# Mutating a minibinder against a turtle peptidase M1 domain

The target came from a protein of the western painted turtle, Chrysemys picta bellii, annotated as containing a peptidase M1 leukotriene A4 hydrolase/aminopeptidase C-terminal domain. The sequence used may be just one domain of that protein.

Target sequence: MTLSNACVALSQRWIKGKESDLCSFGSADLKDLSSHQLIEFLTLLLLEAPLPVSYVNRMQEVYNFNAVNNSEIRFRWLRLCIQAKWEEAIPWALKMATEQGLTYYRASIAF

The starting minibinder, 70 residues long: DEEEREEFLRRFARGFIALVRDAAEFLRELAERDPDIKEVLEDFIESLKEIAEEMSDLEEFRERILEIVE

Here is the predicted structure of the unmutated complex.
């Protein structure tokens, strides 16, 4: 399976899965995926209609994207949560936005 | 190098703007019926204005932030 095929397959499992299938997901799903593939996985999810709250809740439970430091992954993950209307993600999104906005500006002027 | 730094900053800026836009939209929806959320939204908007004021070197990025704060 190529890099893009693995990301597509996993994204399709989430997009087309029934709520009863949520228990089938686990941390092993990400075992061989690079940061670049995780970015693509989340991008593919963002191209579709928003997921239900129960799905993003399950995704946090098994993948723990809240703990990932890569900003490209974190921005996409938090958008997925906000688009799902998961209110518990609001403080996470606000913290990321306000803390990271200044980091971006300072990086652009400091080298 | 400079090309790598510029690419990173542009990708970061796109992700940041997309998240801020989504968060503001959701907060505005919730604020219509919850004054505690309205206060959170107002604080967020103030923070974004301060960020925009510091980003004089990135006009496109600053303009997109200002569009969000309306």
């Amino acid at each position: 399976m190529t890099l893009s095929n693995a990301c597509v397959a996993l994204s399709q499992r989430w997009i087309k899965g029934k709520e009863s299938d949520l228990c089938s997901f686990g941390s092993a799903d990400l075992k061989d995926l690079s940061s670049h593939q995780l970015i693509e996985f989340l991008t593919l999810l963002l191209l579709e209609a928003p997921l239900p709250v129960s799905y993003v809740n399950r995704m946090q439970e098994v993948y723990n994207f809240n703990a990932v430091n890569n900003s490209e992954i974190r921005f996409r993950w938090l958008r997925l949560c906000i688009q799902a209307k998961w209110e518990e993600a609001i403080p996470w999104a606000l913290k990321m936005a306000t803390e990271q906005g200044l980091t971006y500006y300072r990086a652009s002027i400091a080298f | 190098d400079e090309e790598e730094r510029e690419e990173f900053l542009r990708r970061f800026a796109r992700g940041f703007i997309a998240l801020v836009r989504d968060a503001a939209e959701f907060l505005r929806e919730l604020a219509e019926r919850d004054p505690d959320i309205k206060e959170v939204l107002e604080d967020f908007i103030e923070s974004l204005k301060e960020i925009a004021e510091e980003m004089s070197d990135l006009e496109e990025f600053r303009e997109r932030i200002l569009e969000i704060v309306e």

The site was mostly helical. The target offered nonpolar and aromatic surface through F75, L78, I82, I90, L94, M96, L102, Y104 and Y105, along with charges at E72, R79, K85 and E87. The binder met it mainly with helices 1 and 2. All structures here were modelled, so every effect on binding is a prediction rather than a measurement. Each variant was made from, and compared with, the best design up to that point, called the working design.

## F12→R

When introduced into the starting binder, F12→R impaired predicted binding. F12, on helix 1, had nestled against the target's S71, F75, Q100 and Y104. Arginine still reached Y104 and hydrogen-bonded to S71, but let go of F75 and Q100. The polar contact probably could not repay the loss of aromatic packing, and F12 stayed.

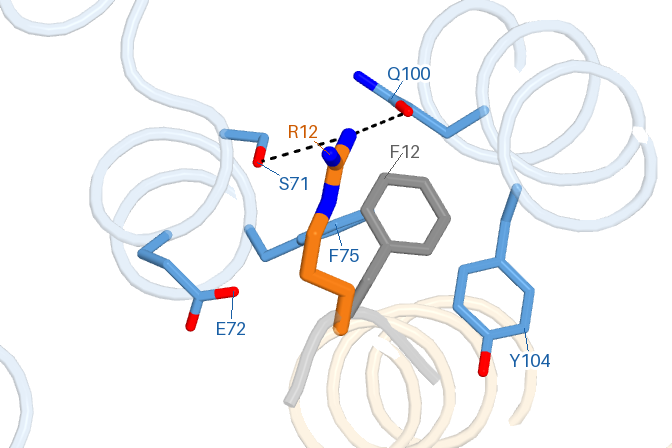
F12→R beside target S71, F75, Q100 and Y104, with the old side chain gray, the new one orange and target residues blue. In every panel, a dashed line is a polar contact in that particular model; the text follows the consensus of the predictions, so the two can differ.

## F26→Y

The F26→Y variant's computed affinity seemed about the same as the working design's. Either ring at this helix 1 position lay against the target's I82, K85, E87 and I90, and tyrosine added a hydrogen bond to the K85 backbone. A hydroxyl gives up water to make such a bond, which may have cancelled the benefit. The mutation was not kept.

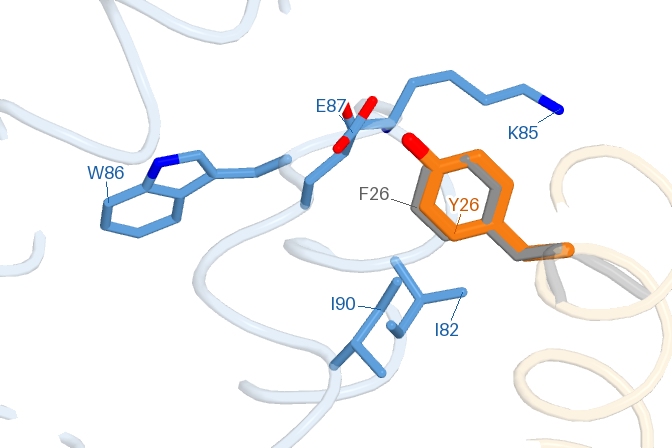
F26→Y with target I82, K85, W86, E87 and I90.

## L30→H

For the L30→H variant, the predicted strength of binding shrank sharply. L30, further along helix 1, had rested on the target's E87, whereas histidine found no stable partner. The binder's L27 also lost touch with target L94. Leucine may have helped seat this stretch of helix by covering the aliphatic part of E87, although these modest contact changes only partly explain so large a drop. Leucine was retained.

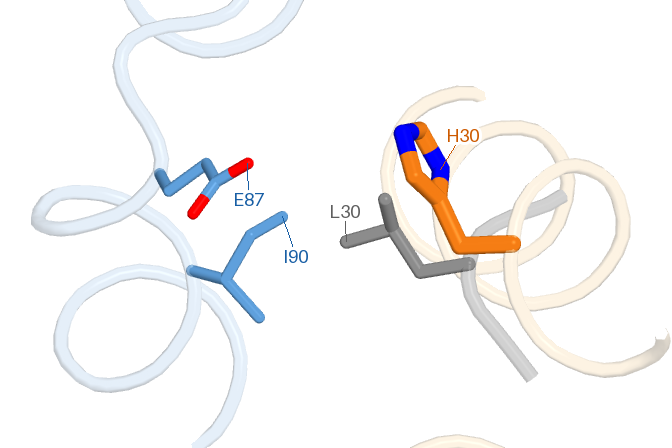
L30→H with target E87 and I90.

## I51→F

For I51→F, modelled binding was essentially steady. I51, on helix 2, touched the target's L102, and phenylalanine kept that contact while extending to target Y105. The extra reach brought no evident advantage, so the working design was unchanged.

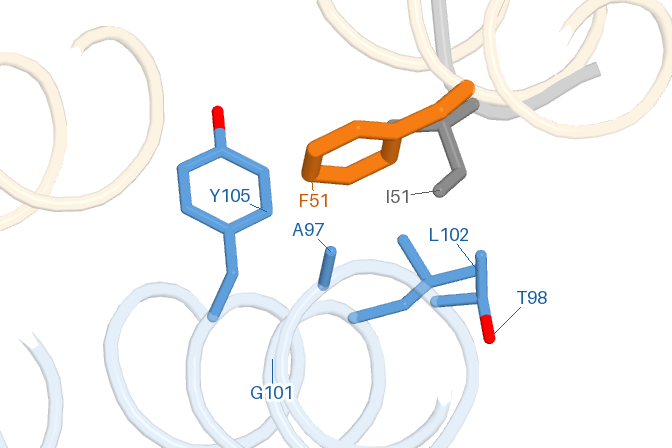
I51→F near target T98, G101, L102 and Y105.

## L19→K

Once introduced, L19→K was predicted to impair binding severely. L19, on helix 1, had sat among the target's F75, L78, R79 and M96. The variant could not be placed reliably on the target, so its contacts are unknown. A positive charge would presumably be costly in such nonpolar surroundings, particularly beside R79. The mutation was discarded.

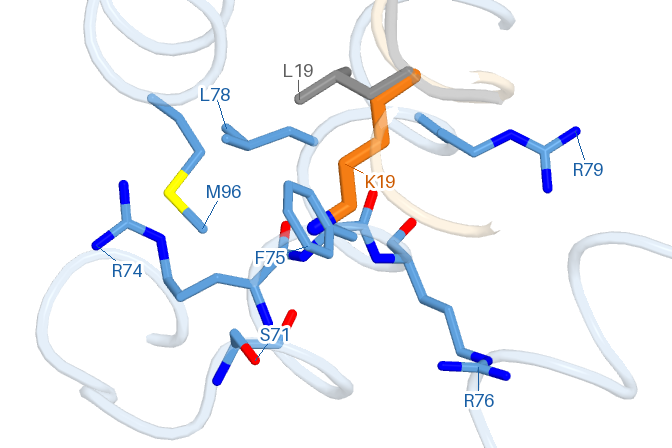
L19→K laid onto the earlier design's pose, with target F75, L78, R79 and M96.

## F12→D

The F12→D variant's predicted affinity appeared far lower than the working design's. Like arginine, aspartate hydrogen-bonded to target S71 and touched Y104 while losing F75 and Q100. Those contacts do not explain why it fared worse. Aspartate has little hydrocarbon to offer, and its charge may have sat poorly near the target's E72. F12 again stayed.

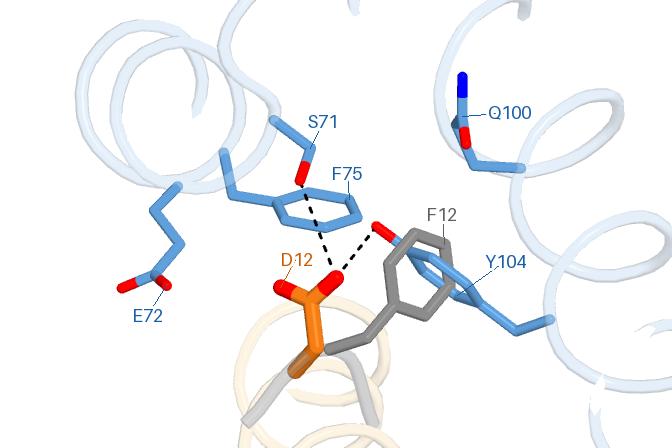
F12→D with target S71, E72, F75, Q100 and Y104.

## I51→L

For the I51→L variant, the computed strength of binding persisted with little change. Leucine leaned on the target's G101, where isoleucine had met L102. This part of helix 2 apparently tolerated a differently branched side chain of the same size, but the mutation was not carried forward.

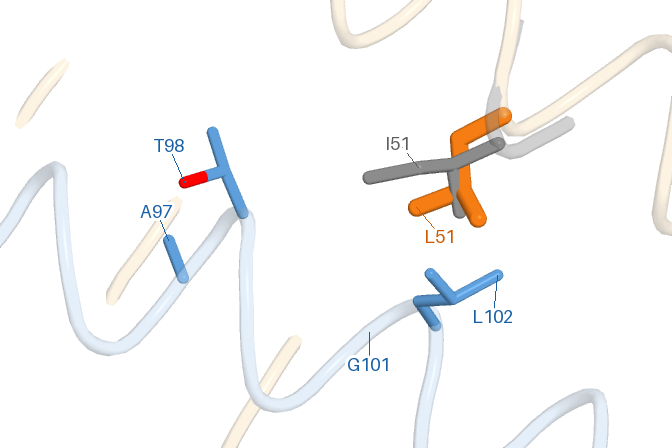
I51→L with target A97, T98, G101 and L102.

## A23→I

For A23→I, predicted binding was higher. A23, on helix 1, had only grazed the target's I82 and A93, while isoleucine made firm contact with A93. The larger side chain plausibly filled space that alanine had left empty.

The interface also shifted elsewhere. Binder F12 picked up target Y105, while binder F16 and L27 lost target G101 and L94, respectively, so the gain may not have been purely local. This variant became the working design.

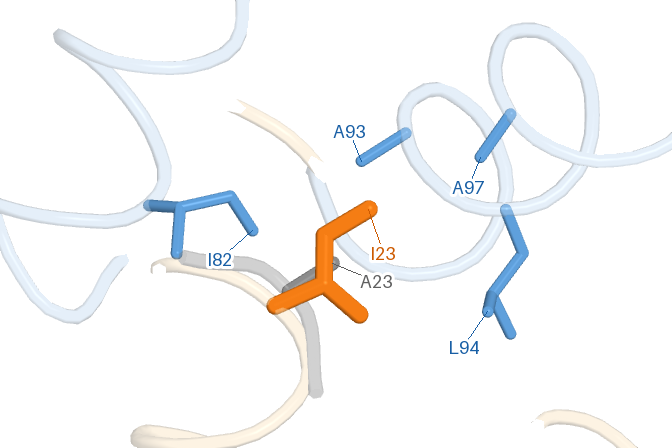
A23→I among target I82, A93, L94 and A97.

## F26→Y revisited

When introduced into the binder carrying I23, F26→Y had no appreciable effect on predicted binding. Tyrosine again hydrogen-bonded to the target's K85 backbone and lay against I82, K85 and I90. This time both it and binder L30 were out of contact with target E87. Gains and losses may have balanced, and F26 remained.

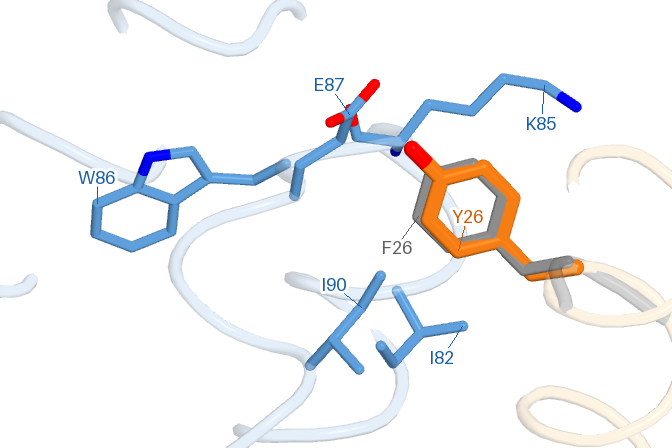
F26→Y in the I23 design, with target I82, K85, E87 and I90.

## I51→V

The I51→V variant's modelled affinity came out higher than the working design's. In that design I51 touched the target's T98 and L102. Valine kept only L102, but binder E54 now reached L102 too, and binder F16 regained target G101.

Valine retains isoleucine's β-branching with one carbon fewer, and the trim may have let neighbouring residues settle closer. That would fit the lack of gain from the bulkier leucine and phenylalanine, although both were tried before A23→I. The working design now carried I23 and V51.

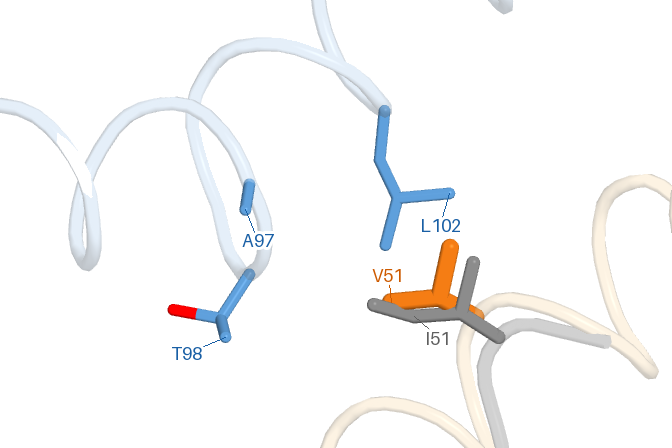
I51→V with target A97, T98 and L102.

## G15→D

For the G15→D variant, the expected strength of binding held about level. G15, on helix 1, had scarcely brushed the target's F75. Aspartate pressed against that ring and formed a salt bridge with target R76, but it also came close to the negatively charged E72 of the target. Attraction and repulsion probably offset one another, and glycine stayed.

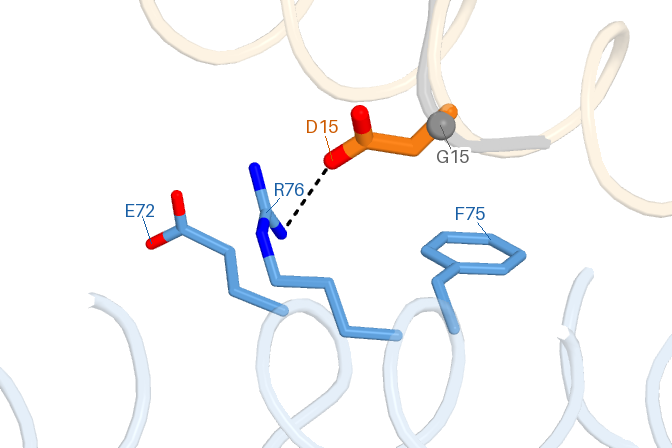
G15→D with target E72, F75 and R76.

## F12→W

For F12→W, computed binding was lower. By now F12 contacted the target's S71, F75, G101, Y104 and Y105. Tryptophan held on to F75, G101 and Y105 and hydrogen-bonded to the G101 backbone, but gave up S71 and Y104.

The contacts gained with I51→V, binder F16 with target G101 and binder E54 with target L102, also disappeared. Being aromatic was apparently not enough, and the larger indole may have nudged the surfaces apart. The mutation was dropped.

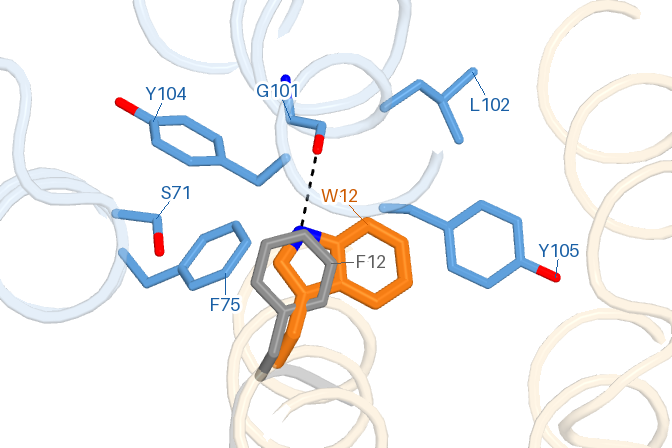
F12→W among target S71, F75, G101, L102, Y104 and Y105.

## I23→V

Placed in the working design, I23→V left predicted binding about where it was. Valine touched the target's I82 instead of A93, and binder F12 lost target G101. Taken with the earlier gain over alanine, this suggested that either branched side chain could occupy the space adequately. Isoleucine was kept.

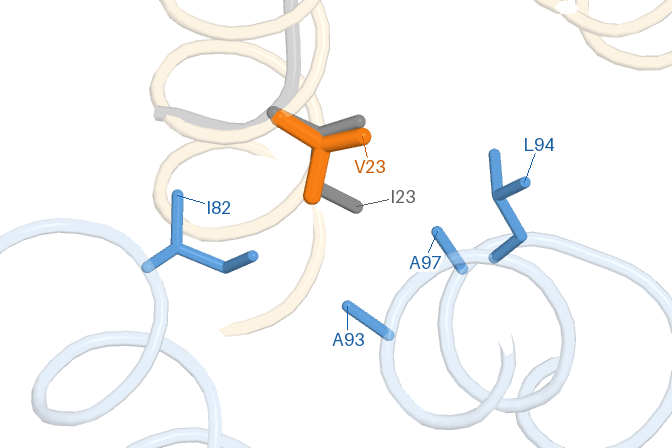
I23→V with target I82, A93, L94 and A97.

## F12→V

The F12→V variant's computed affinity looked far lower than the working design's. Of phenylalanine's target partners, valine retained only F75, and binder E54 lost target L102. New contacts appeared elsewhere: binder R5 hydrogen-bonded to the backbone of target S108, binder L9 touched S108, and binder I23 reached target L94. They did not compensate. Valine was nonpolar but probably too short to span from F75 to the target's tyrosines, and F12 was retained.

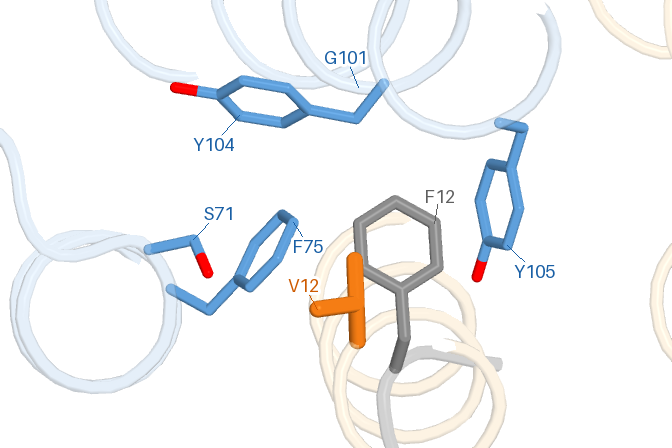
F12→V with target S71, F75, G101, Y104 and Y105.

## L58→R

For the L58→R variant, the modelled strength of binding fell. L58, in the loop after helix 2, had lain against the target's Y105, and arginine did the same. Binder D57 gained a hydrogen bond to Y105, while binder M55 lost target L102. That lost packing, or the cost of partly burying a charge, might be responsible, but the contacts gave no clear answer. Leucine stayed.

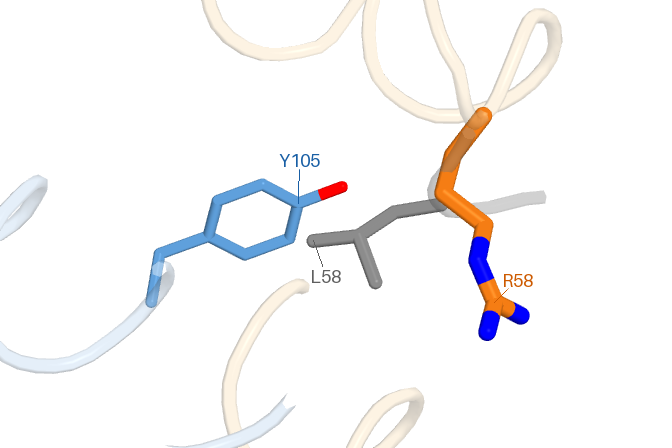
L58→R beside target Y105.

## L19→I

For L19→I, predicted binding was much lower. Isoleucine still met the target's F75, L78 and R79 but no longer reached M96, and binder F12 lost target S71. Binder V51 gained target T98 and binder D57 hydrogen-bonded to target Y105, without making up the difference.

Because leucine and isoleucine are isomers, shape was the likely cause. Leucine branches further from the backbone, which may be what carried its methyl groups to M96. The mutation was not kept.

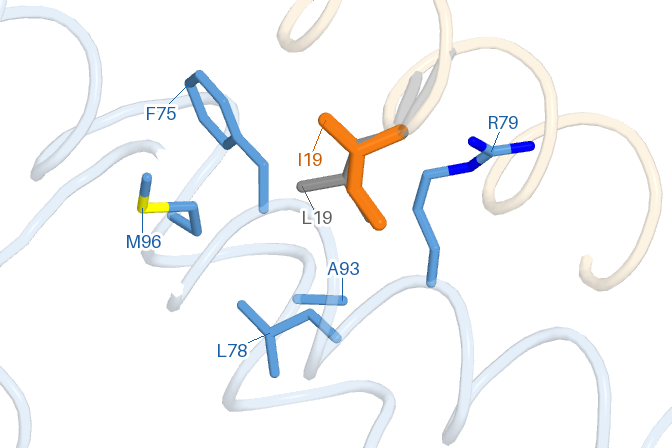
L19→I among target F75, L78, R79, A93 and M96.

## F26→Y once more

When introduced alongside I23 and V51, F26→Y made little difference to predicted binding. Tyrosine kept the target's I82, K85 and I90, lost E87 and formed the same hydrogen bond to the K85 backbone. That bond had appeared in each background without a clear gain, and F26 stayed.

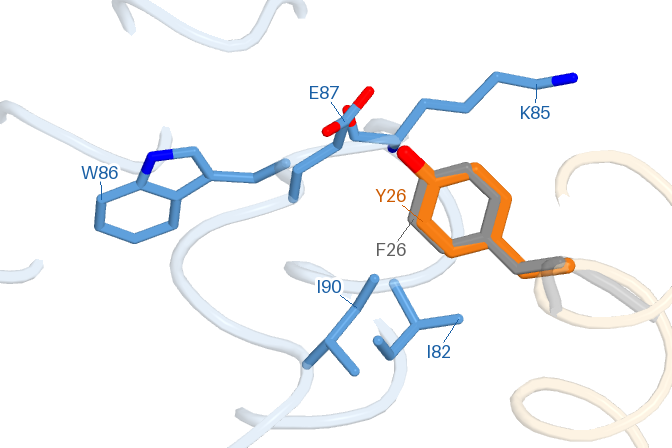
F26→Y in the I23 and V51 design, with target I82, K85, E87 and I90.

## The resulting design and what the target favored

The best design overall carried A23→I and I51→V. It was predicted to bind far better than the starting binder, and its interface was modelled with confidence.

Final sequence: DEEEREEFLRRFARGFIALVRDIAEFLRELAERDPDIKEVLEDFIESLKEVAEEMSDLEEFRERILEIVE

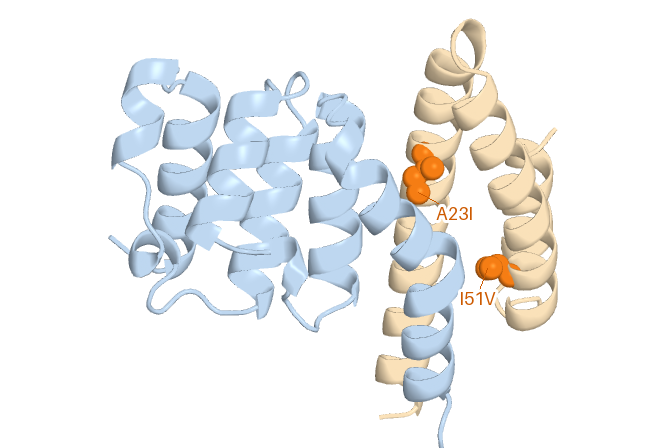
The whole final complex, with the target pale blue, the binder pale orange and the side chains changed by A23→I and I51→V as orange spheres.

The predictions favored a closely fitted nonpolar face on binder helix 1. Its most demanding tested positions were F12, spanning target F75, Y104 and Y105, and L19, reaching to target M96. Binder position 30 preferred leucine to histidine, position 23 suited isoleucine or valine, and position 26 accepted phenylalanine or tyrosine. Beyond that helix, the models favored a compact valine at binder position 51, against target L102, and leucine over arginine at 58, against target Y105.

Binder F16 and F44 extended the nonpolar face, and binder R11, D22, E29 and E54 formed salt bridges with target E72, R79, K85 and R106, respectively. None of these was mutated, so their importance remained untested.

The predictions argued against charge at binder positions 12 and 19, a much smaller or a larger side chain at 12, and even the seemingly conservative isoleucine at 19. Added hydrogen bonds and salt bridges brought no clear predicted gain. What the models favored was keeping F12 and L19 in place and adjusting nonpolar volume elsewhere, with more at 23 and a little less at 51.